An antibody Fv against an SCP-like protein from Teladorsagia circumcincta

Our target was an SCP-like protein, or possibly one domain of it, from the parasitic nematode Teladorsagia circumcincta. The site was a largely helical surface, bordered by strands and loops, that mixed charged and hydrophobic side chains.

The target sequence: MTDEIRNRALEAHNYRRSRLANGFVKNKNKKNLPKASDMLGMIYSCEMENTAMASAKRCSIRQDPTLPPDVQENHYLVPKDSTSQTSEQALITAIKHWWSQIRETGGIGHGVTFTSYNLGKPIEWFTRMAWATTQYVGCAATPCGSNLWGVVCHYKPGGNILGEHLYKKGDPCTACPPSYQCTERKLCSPA

The starting antibody Fv: VH: QVQLLESGGKLVKPGGSLRLSCAASGFTFSTYYMIWIRQAPGKGLEWISYIWSDENFPIYADSLMGRFTISRDNAKNSLYLQMNSLRTEDTAVYYCARRVYQFDLDGSASRVIDHWGQGTLVTVSS VL: DIVMTQSPLSLPVTPGEPASISCRSSQSLVDDDGDTLLEWYLQKPGQSPQLLIYLASKRASGVPDRFSGSGSGTDFTLKISRVEAEDAGVYYCMQSLDGQRTFGGGTKVEIK

Predicted starting complex, target first:
Amino acid sequence: MTDEIRNRALEAHNYRRSRLANGFVKNKNKKNLPKASDMLGMIYSCEMENTAMASAKRCSIRQDPTLPPDVQENHYLVPKDSTSQTSEQALITAIKHWWSQIRETGGIGHGVTFTSYNLGKPIEWFTRMAWATTQYVGCAATPCGSNLWGVVCHYKPGGNILGEHLYKKGDPCTACPPSYQCTERKLCSPA
Amino acid sequence: QVQLLESGGKLVKPGGSLRLSCAASGFTFSTYYMIWIRQAPGKGLEWISYIWSDENFPIYADSLMGRFTISRDNAKNSLYLQMNSLRTEDTAVYYCARRVYQFDLDGSASRVIDHWGQGTLVTVSS
Amino acid sequence: DIVMTQSPLSLPVTPGEPASISCRSSQSLVDDDGDTLLEWYLQKPGQSPQLLIYLASKRASGVPDRFSGSGSGTDFTLKISRVEAEDAGVYYCMQSLDGQRTFGGGTKVEIK
Repeated sequence: MTDEIRNRALEAHNYRRSRLANGFVKNKNKKNLPKASDMLGMIYSCEMENTAMASAKRCSIRQDPTLPPDVQENHYLVPKDSTSQTSEQALITAIKHWWSQIRETGGIGHGVTFTSYNLGKPIEWFTRMAWATTQYVGCAATPCGSNLWGVVCHYKPGGNILGEHLYKKGDPCTACPPSYQCTERKLCSPA
Repeated sequence: QVQLLESGGKLVKPGGSLRLSCAASGFTFSTYYMIWIRQAPGKGLEWISYIWSDENFPIYADSLMGRFTISRDNAKNSLYLQMNSLRTEDTAVYYCARRVYQFDLDGSASRVIDHWGQGTLVTVSS
Repeated sequence: DIVMTQSPLSLPVTPGEPASISCRSSQSLVDDDGDTLLEWYLQKPGQSPQLLIYLASKRASGVPDRFSGSGSGTDFTLKISRVEAEDAGVYYCMQSLDGQRTFGGGTKVEIK
């Protein structure tokens, strides 16, 4: 991981969170999800990157079962099918894959609630990225043999809490936490 | 070499059931999304379903209304399609296919169907 | 579902001449990253389909450079600069933006 790749991963998350907060993200039914009033801008975390790297080195199609309760994980094994494919390309592919679940598999509607229907389904990858109160992200992409990339991102504080909303509905930034301010992208950021 | 080999297509009466199989070789089956696509005689391609690399998350064409079940066995490198309550309009060649990310040098990527099996013919007739 | 409309339905072509096939989608195929998720597949007589074009304009590995794709948004074109006998078959566009994957109705290219 380089600073360029770290910035690319952070930008990929915050761009998507901004589009969601502004009401531009469509679900599987082609309806825009409601605007978010409390969507935090994520901050890149070296601590989360280190735990993500440890998980990525497992080269598993399964989520790491040993994560702390307040940390969430997205994982993906990306085929390495060209000598020009880089760890950055693998990372962006995984992020795009995880976010696309809102249109591909669905399961989140206008209520923006994480329910038992969502448990153990690919929509969990989207909801981890979209969780308004998750502040820290760190990512890793590592070779898994000669033909795969292991890609992992870790999120803290973790979302996907059963029965809770992914975010508060409303105009962007109208419910930012105390001492937070609105960015140009309409995300809540510490002052 | 990537190979996909469908089997199990035969003549079945309306209302019957049939299970199709697809044997995969030449790649790490467990890391790829797999797809069923059909083609009625003289007609175009119709997507049926796909299933994730994980055995648990099938997605179906809305038009099938729960009559078909896609599954996979990663230990046996095999993809399956269970078809129930068969109708004459289900008569088609059924293709097994592999979905992969295709990358370009500018960093763009899409999910494409890069390999197709030979197909297996299902005929539903009284 | 996203409706994919192809034209013409049948296209007889003299060998060595150009061919042009149109595909239109009922909504934009551009994703959140700005990628256009439109593909072209060829099914030659008696064969399974094969990938020709992805991302609207990129040739798949092993596809001759006489094939080119263009278009953005909702209107797409596949061109063959000089049709050869082995290009005969049915050409399908497909969108991969939506979880409900949909194909165009096909364009049959016939060698006269």

All structures and binding changes here were computed, not measured. Numbering runs sequentially along each chain, without an antibody scheme. Each step modified the baseline, the best design so far, and was compared with it.

We began with heavy-chain R111K and light-chain S96F, and the design ranked lower. Heavy-chain Arg111 had packed against and hydrogen-bonded to target His97, while light-chain Ser96 had no stable contact. Lysine offers fewer hydrogen-bonding options, but the variant had no reliable pose, leaving the cause open.

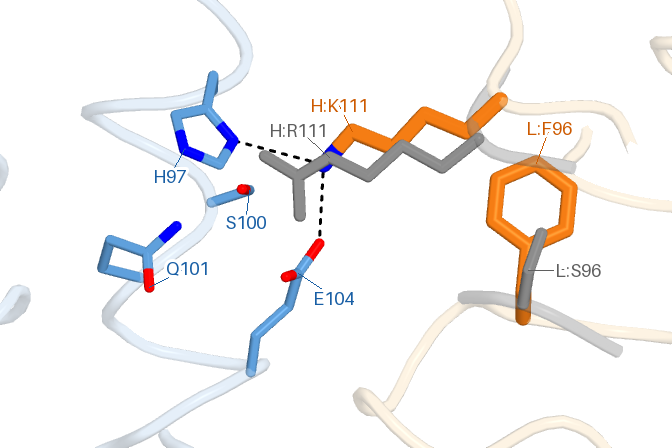
Heavy-chain R111K and light-chain S96F with target His97 and Glu104; old side chains are gray, new ones orange and target residues blue. Dashes in these pictures mark polar contacts in a single prediction; the description keeps to bonds found in a majority of the models.

The second step combined heavy-chain F57V, Y101K, G107P and R111H. The modelled interface deteriorated. Heavy-chain Phe57 had rested on the target's Gly120 to Pro122 loop, and Tyr101 on target Thr93. Losing these rings may have cost packing, though the complex could not be modelled with confidence.

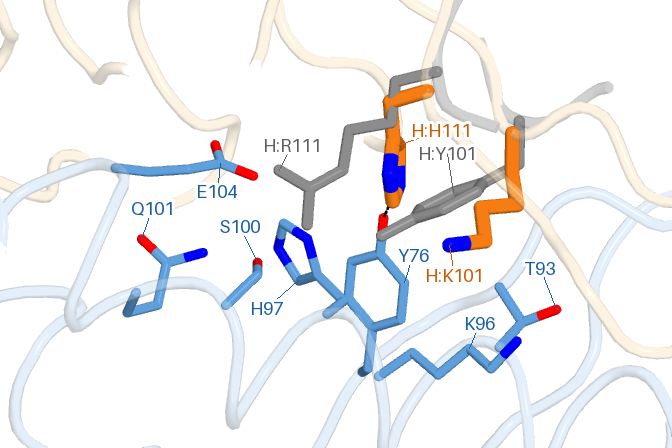
Heavy-chain Y101K and R111H with target Thr93, His97 and Glu104.

Heavy-chain Y33S, F57Y and F103Y, together with light-chain D33E, ranked lower. The original residues had contacted target His97, Pro122, Thr93 and Arg16, respectively. Serine was the most drastic change, removing a hydrogen-bonding ring, but without a trustworthy pose no single replacement could be blamed.

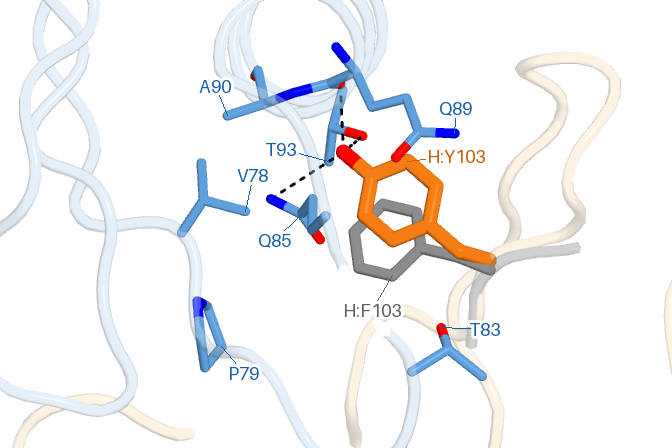
Heavy-chain F103Y with target Gln85, Gln89 and Thr93.

With heavy-chain A109L and light-chain L97Y, the modelled interface improved. In heavy-chain CDR3, Ala109 had offered a backbone hydrogen bond to target Lys96; leucine packed against Thr93 and Lys96, plausibly using the lysine's hydrocarbon stem. Light-chain Tyr97 kept the packing on target Arg103 and added a backbone hydrogen bond. Neighbouring contacts shifted too, and the pair entered the baseline with the credit undivided.

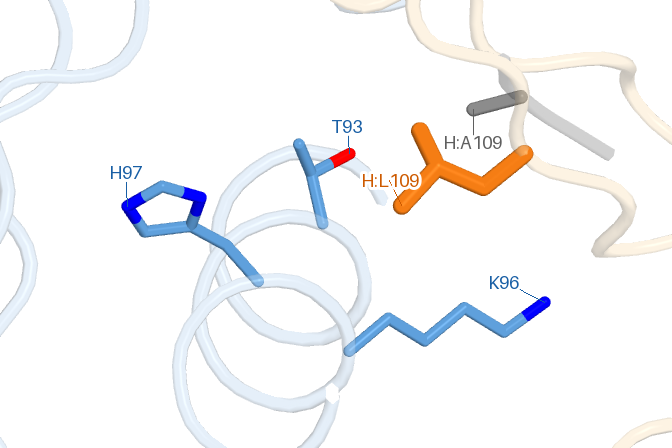
Heavy-chain A109L with target Thr93, Lys96 and His97.

Next came heavy-chain Y50L, S53N, F103T and R111Y, which ranked far lower. In the baseline, heavy-chain Tyr50 hydrogen-bonded to target Glu104, and Arg111 now formed a salt bridge with it. Leucine cannot supply that bond, nor tyrosine that charge. This was a plausible cause, although no dependable pose emerged.

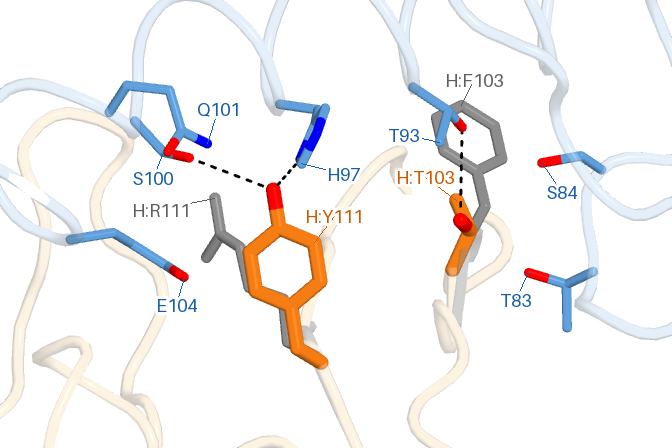
Heavy-chain R111Y and F103T with target Thr93, His97 and Glu104.

Under heavy-chain T31W and F103S, the modelled interface deteriorated sharply. Heavy-chain Thr31 had lain against target Leu77 and Leu148, and Phe103 against Gln89 and Ile92. Tryptophan may have crowded one patch, or serine left the other bare; the pose was too uncertain to tell.

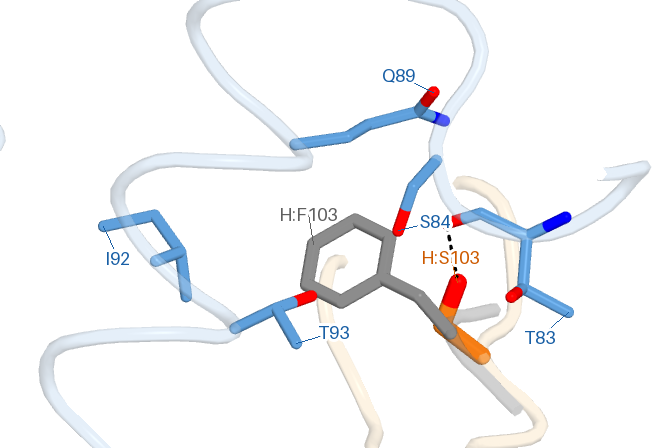
Heavy-chain F103S with target Gln89, Ile92 and Thr93.

The seventh step, light-chain L37I and Y97F, ranked lower. Light-chain Leu37 had only grazed target Arg103, while Tyr97 packed against it. Phenylalanine keeps both the ring and the backbone, so those contacts did not explain the result, and the variant gave no secure pose.

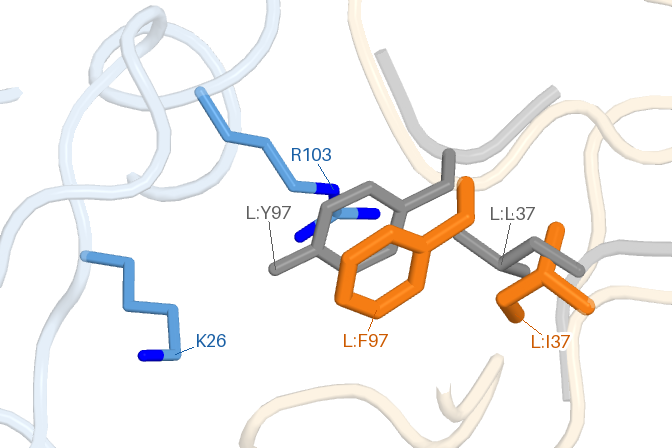
Light-chain Y97F and L37I with target Lys26 and Arg103.

Heavy-chain S108R left the ranking essentially unchanged. Serine had brushed target Lys96, and arginine found no lasting partner. The position seemed to contribute little, and the baseline kept serine.

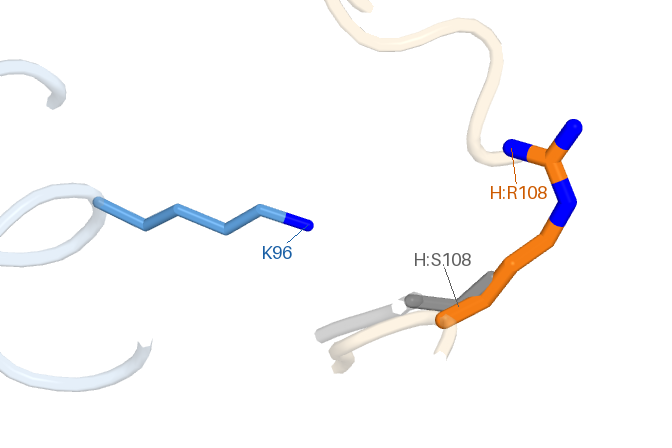
Heavy-chain S108R with target Lys96.

Heavy-chain T31V came next, and the modelled interface improved. Valine, in CDR1, retained threonine's contacts with target Leu77 and Leu148 and also reached Pro79. Exchanging a hydroxyl for a methyl keeps the shape and probably suited this hydrophobic strand surface better. Valine was carried forward.

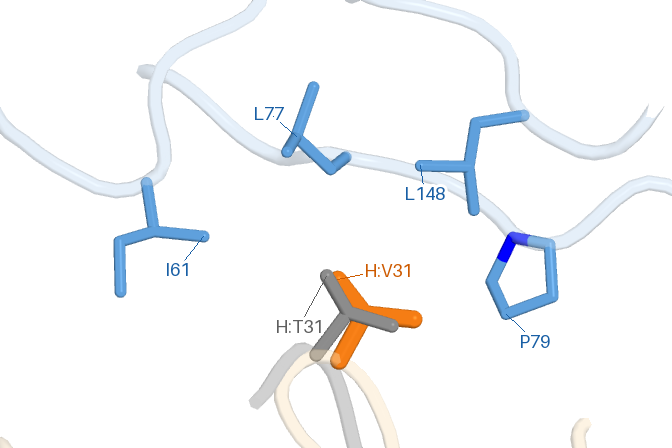
Heavy-chain T31V with target Leu77, Pro79 and Leu148.

Pairing heavy-chain F57L with light-chain L37F gave a lower ranking. Heavy-chain residue 57 still packed on target Lys121 and Pro122, and light-chain residue 37 still only skimmed Arg103. Polar contacts even appeared elsewhere. A flat ring may cover proline better than leucine does, but the contacts did not account for the decline.

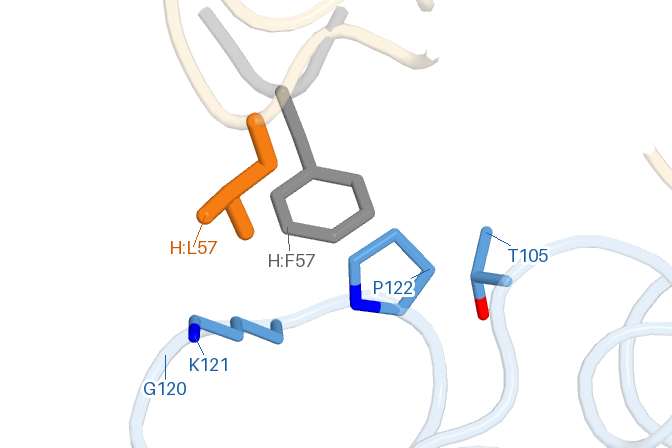
Heavy-chain F57L with target Lys121 and Pro122.

Heavy-chain Y33K with light-chain G99E ranked much lower. Heavy-chain Tyr33 had packed on target His97, and light-chain Gly99 had sat at the edge of Arg103 and Glu104. No convincing pose was found, so lost ring packing and an acid placed beside Glu104 remained only possible explanations.

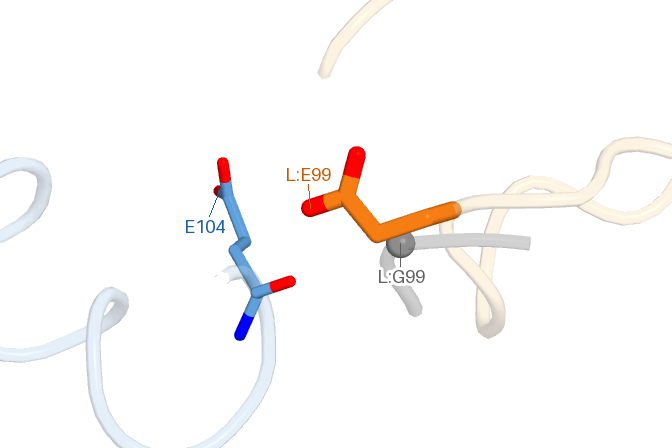
Light-chain G99E with target Glu104.

In the twelfth step, light-chain Y97R and D98E, the modelled interface deteriorated. Light-chain Glu98 preserved aspartate's salt bridge to target Lys30. Light-chain Arg97, however, lost tyrosine's packing and backbone hydrogen bond with target Arg103 and put a positive charge beside it, making it the likelier cause.

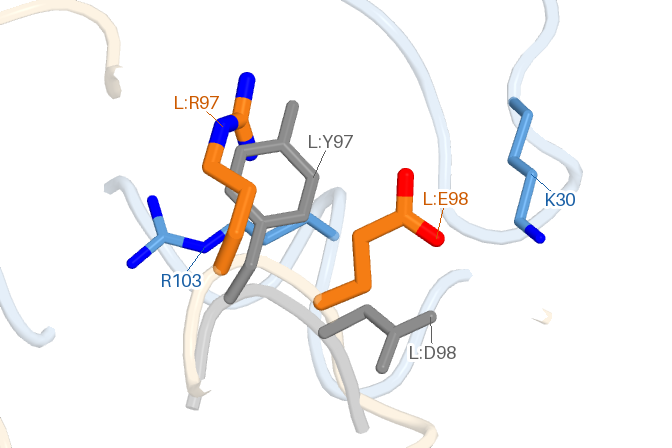
Light-chain D98E and Y97R with target Lys30 and Arg103.

We then came to heavy-chain E55L and D104A, which ranked far higher. Neither acid had held a stable target contact. Leucine, in heavy-chain CDR2, now packed against target Lys121, Pro122 and Trp125, while the alanine stayed unengaged. Covering that largely hydrophobic patch was the likely gain, though removing charge may also have helped. Both joined the baseline.

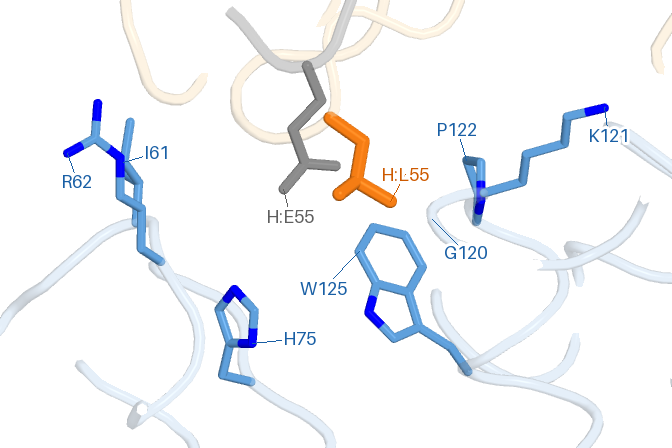
Heavy-chain E55L with target Lys121, Pro122 and Trp125.

After heavy-chain Y101N and light-chain D33E, the modelled interface deteriorated greatly. Heavy-chain Asn101 kept the backbone hydrogen bond to target Thr83 and the packing on Thr93, but lost tyrosine's packing and hydrogen bond with His97. Light-chain Glu33 still paired with target Arg16 but no longer formed a salt bridge with Lys96. Either loss could have mattered.

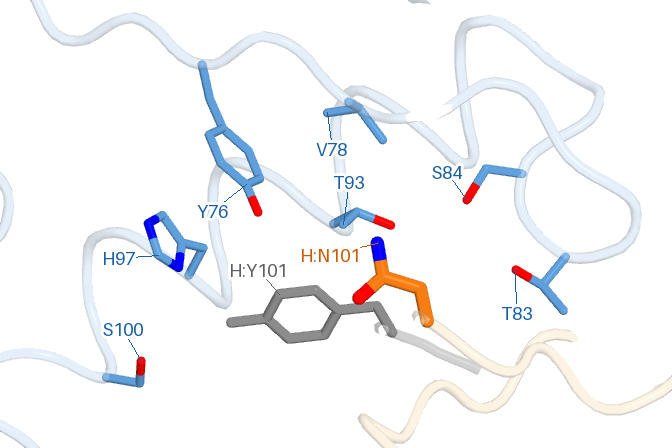
Heavy-chain Y101N with target Thr83, Thr93 and His97.

The fifteenth step brought heavy-chain W52E, D54E, I59L and Q102K, and the design ranked higher. Heavy-chain residue 52 moved from target Trp125 to Pro122. The longer heavy-chain Glu54 left target Ile61, packed on Trp125 and made a backbone hydrogen bond with Arg62. Heavy-chain Lys102 kept the contact with target Thr83 and added a hydrogen bond to Ser82, while Leu59 gave up packing on Thr105. The new bonds may have outweighed that loss, and all four replacements were kept.

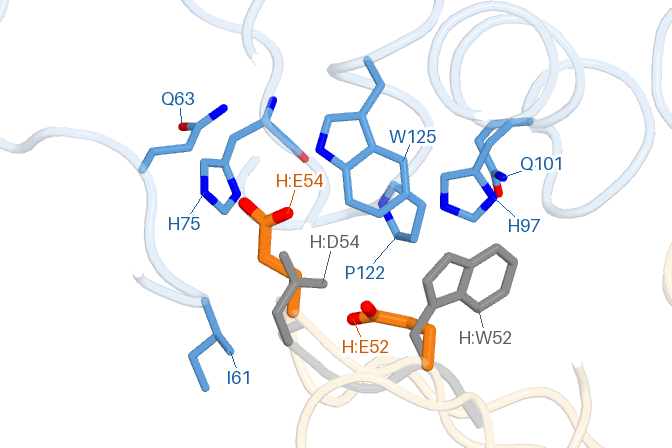
Heavy-chain D54E and W52E with target Ile61, Pro122 and Trp125.

Heavy-chain E52V and E54D, with light-chain D33N and G99Y, ranked far lower. Heavy-chain Val52 stayed on target Pro122, but Asp54 traded Arg62 and Trp125 for Ile61 and His75. Neutral light-chain Asn33 made only a hydrogen bond to target Arg16, where aspartate had formed salt bridges with Arg16 and Lys96, and light-chain Asp31 also lost its bridge to Lys96. Light-chain Tyr99's new packing on target Lys28 and Glu104 apparently could not compensate.

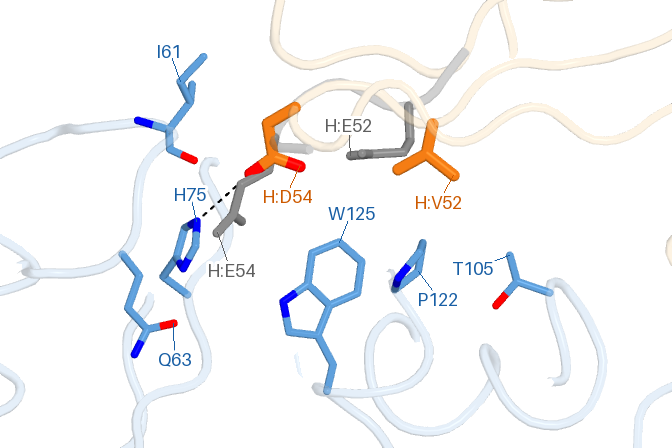
Heavy-chain E54D and E52V with target Ile61, His75, Pro122 and Trp125.

With heavy-chain V31L and Y32H, the modelled interface deteriorated. Leucine still touched target Leu77 and Leu148, and histidine still touched Pro79, but heavy-chain Glu54 lost its backbone hydrogen bond with target Arg62. The altered shapes may have shifted the neighbouring loop, although the direct contacts gave no explanation.

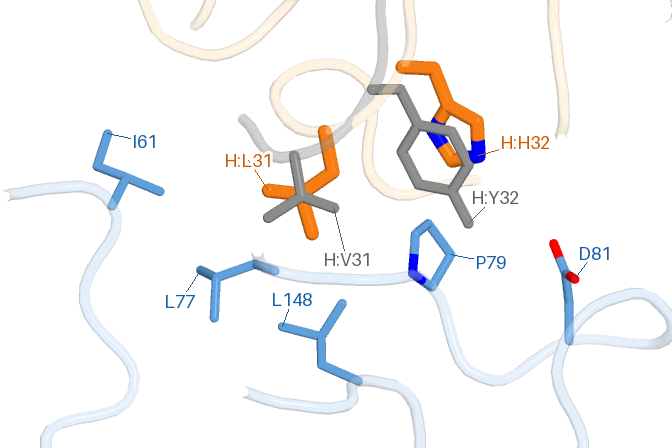
Heavy-chain V31L and Y32H with target Leu77, Pro79 and Leu148.

The best design was therefore the one from step fifteen, which ranked far above the start and had a confidently predicted interface. It carried heavy-chain T31V, W52E, D54E, E55L, I59L, Q102K, D104A and A109L, plus light-chain L97Y.

Its sequence: VH: QVQLLESGGKLVKPGGSLRLSCAASGFTFSVYYMIWIRQAPGKGLEWISYIESELNFPLYADSLMGRFTISRDNAKNSLYLQMNSLRTEDTAVYYCARRVYKFALDGSLSRVIDHWGQGTLVTVSS VL: DIVMTQSPLSLPVTPGEPASISCRSSQSLVDDDGDTLLEWYLQKPGQSPQLLIYLASKRASGVPDRFSGSGSGTDFTLKISRVEAEDAGVYYCMQSYDGQRTFGGGTKVEIK

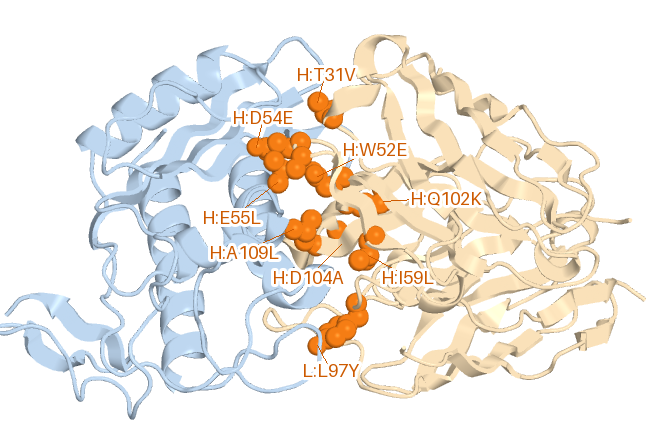
The whole final complex, with the target pale blue, the binder pale orange and side chains differing from the start as orange spheres.

So what did this target want? On the heavy chain, the predictions favored hydrophobic cover: a compact valine at 31 against target Leu77 and Leu148, leucine at 55 and phenylalanine at 57 around Pro122, and leucine at 109 against Thr93 and Lys96. They also favored tyrosines at 33 and 101 on target His97, phenylalanine at 103 near Ile92, and glutamate at 54 reaching Trp125.

For the charged surface, the predictions favored light-chain aspartates at 31, 32, 33 and 35 facing target Arg16, Arg19 and Lys96, an acid at 98 for Lys30, and tyrosine at 97 against Arg103. Target Glu104 was met by heavy-chain Tyr50 and Arg111 and light-chain Arg101.

The predictions argued against shrinking the aromatics at heavy-chain 33, 57, 101 and 103, enlarging heavy-chain Val31, replacing heavy-chain Arg111 or light-chain Asp33, and putting a positive charge at light-chain 97. Among the gains, only T31V was tested alone, so the remaining preferences were inferred from combined replacements and from contacts that persisted.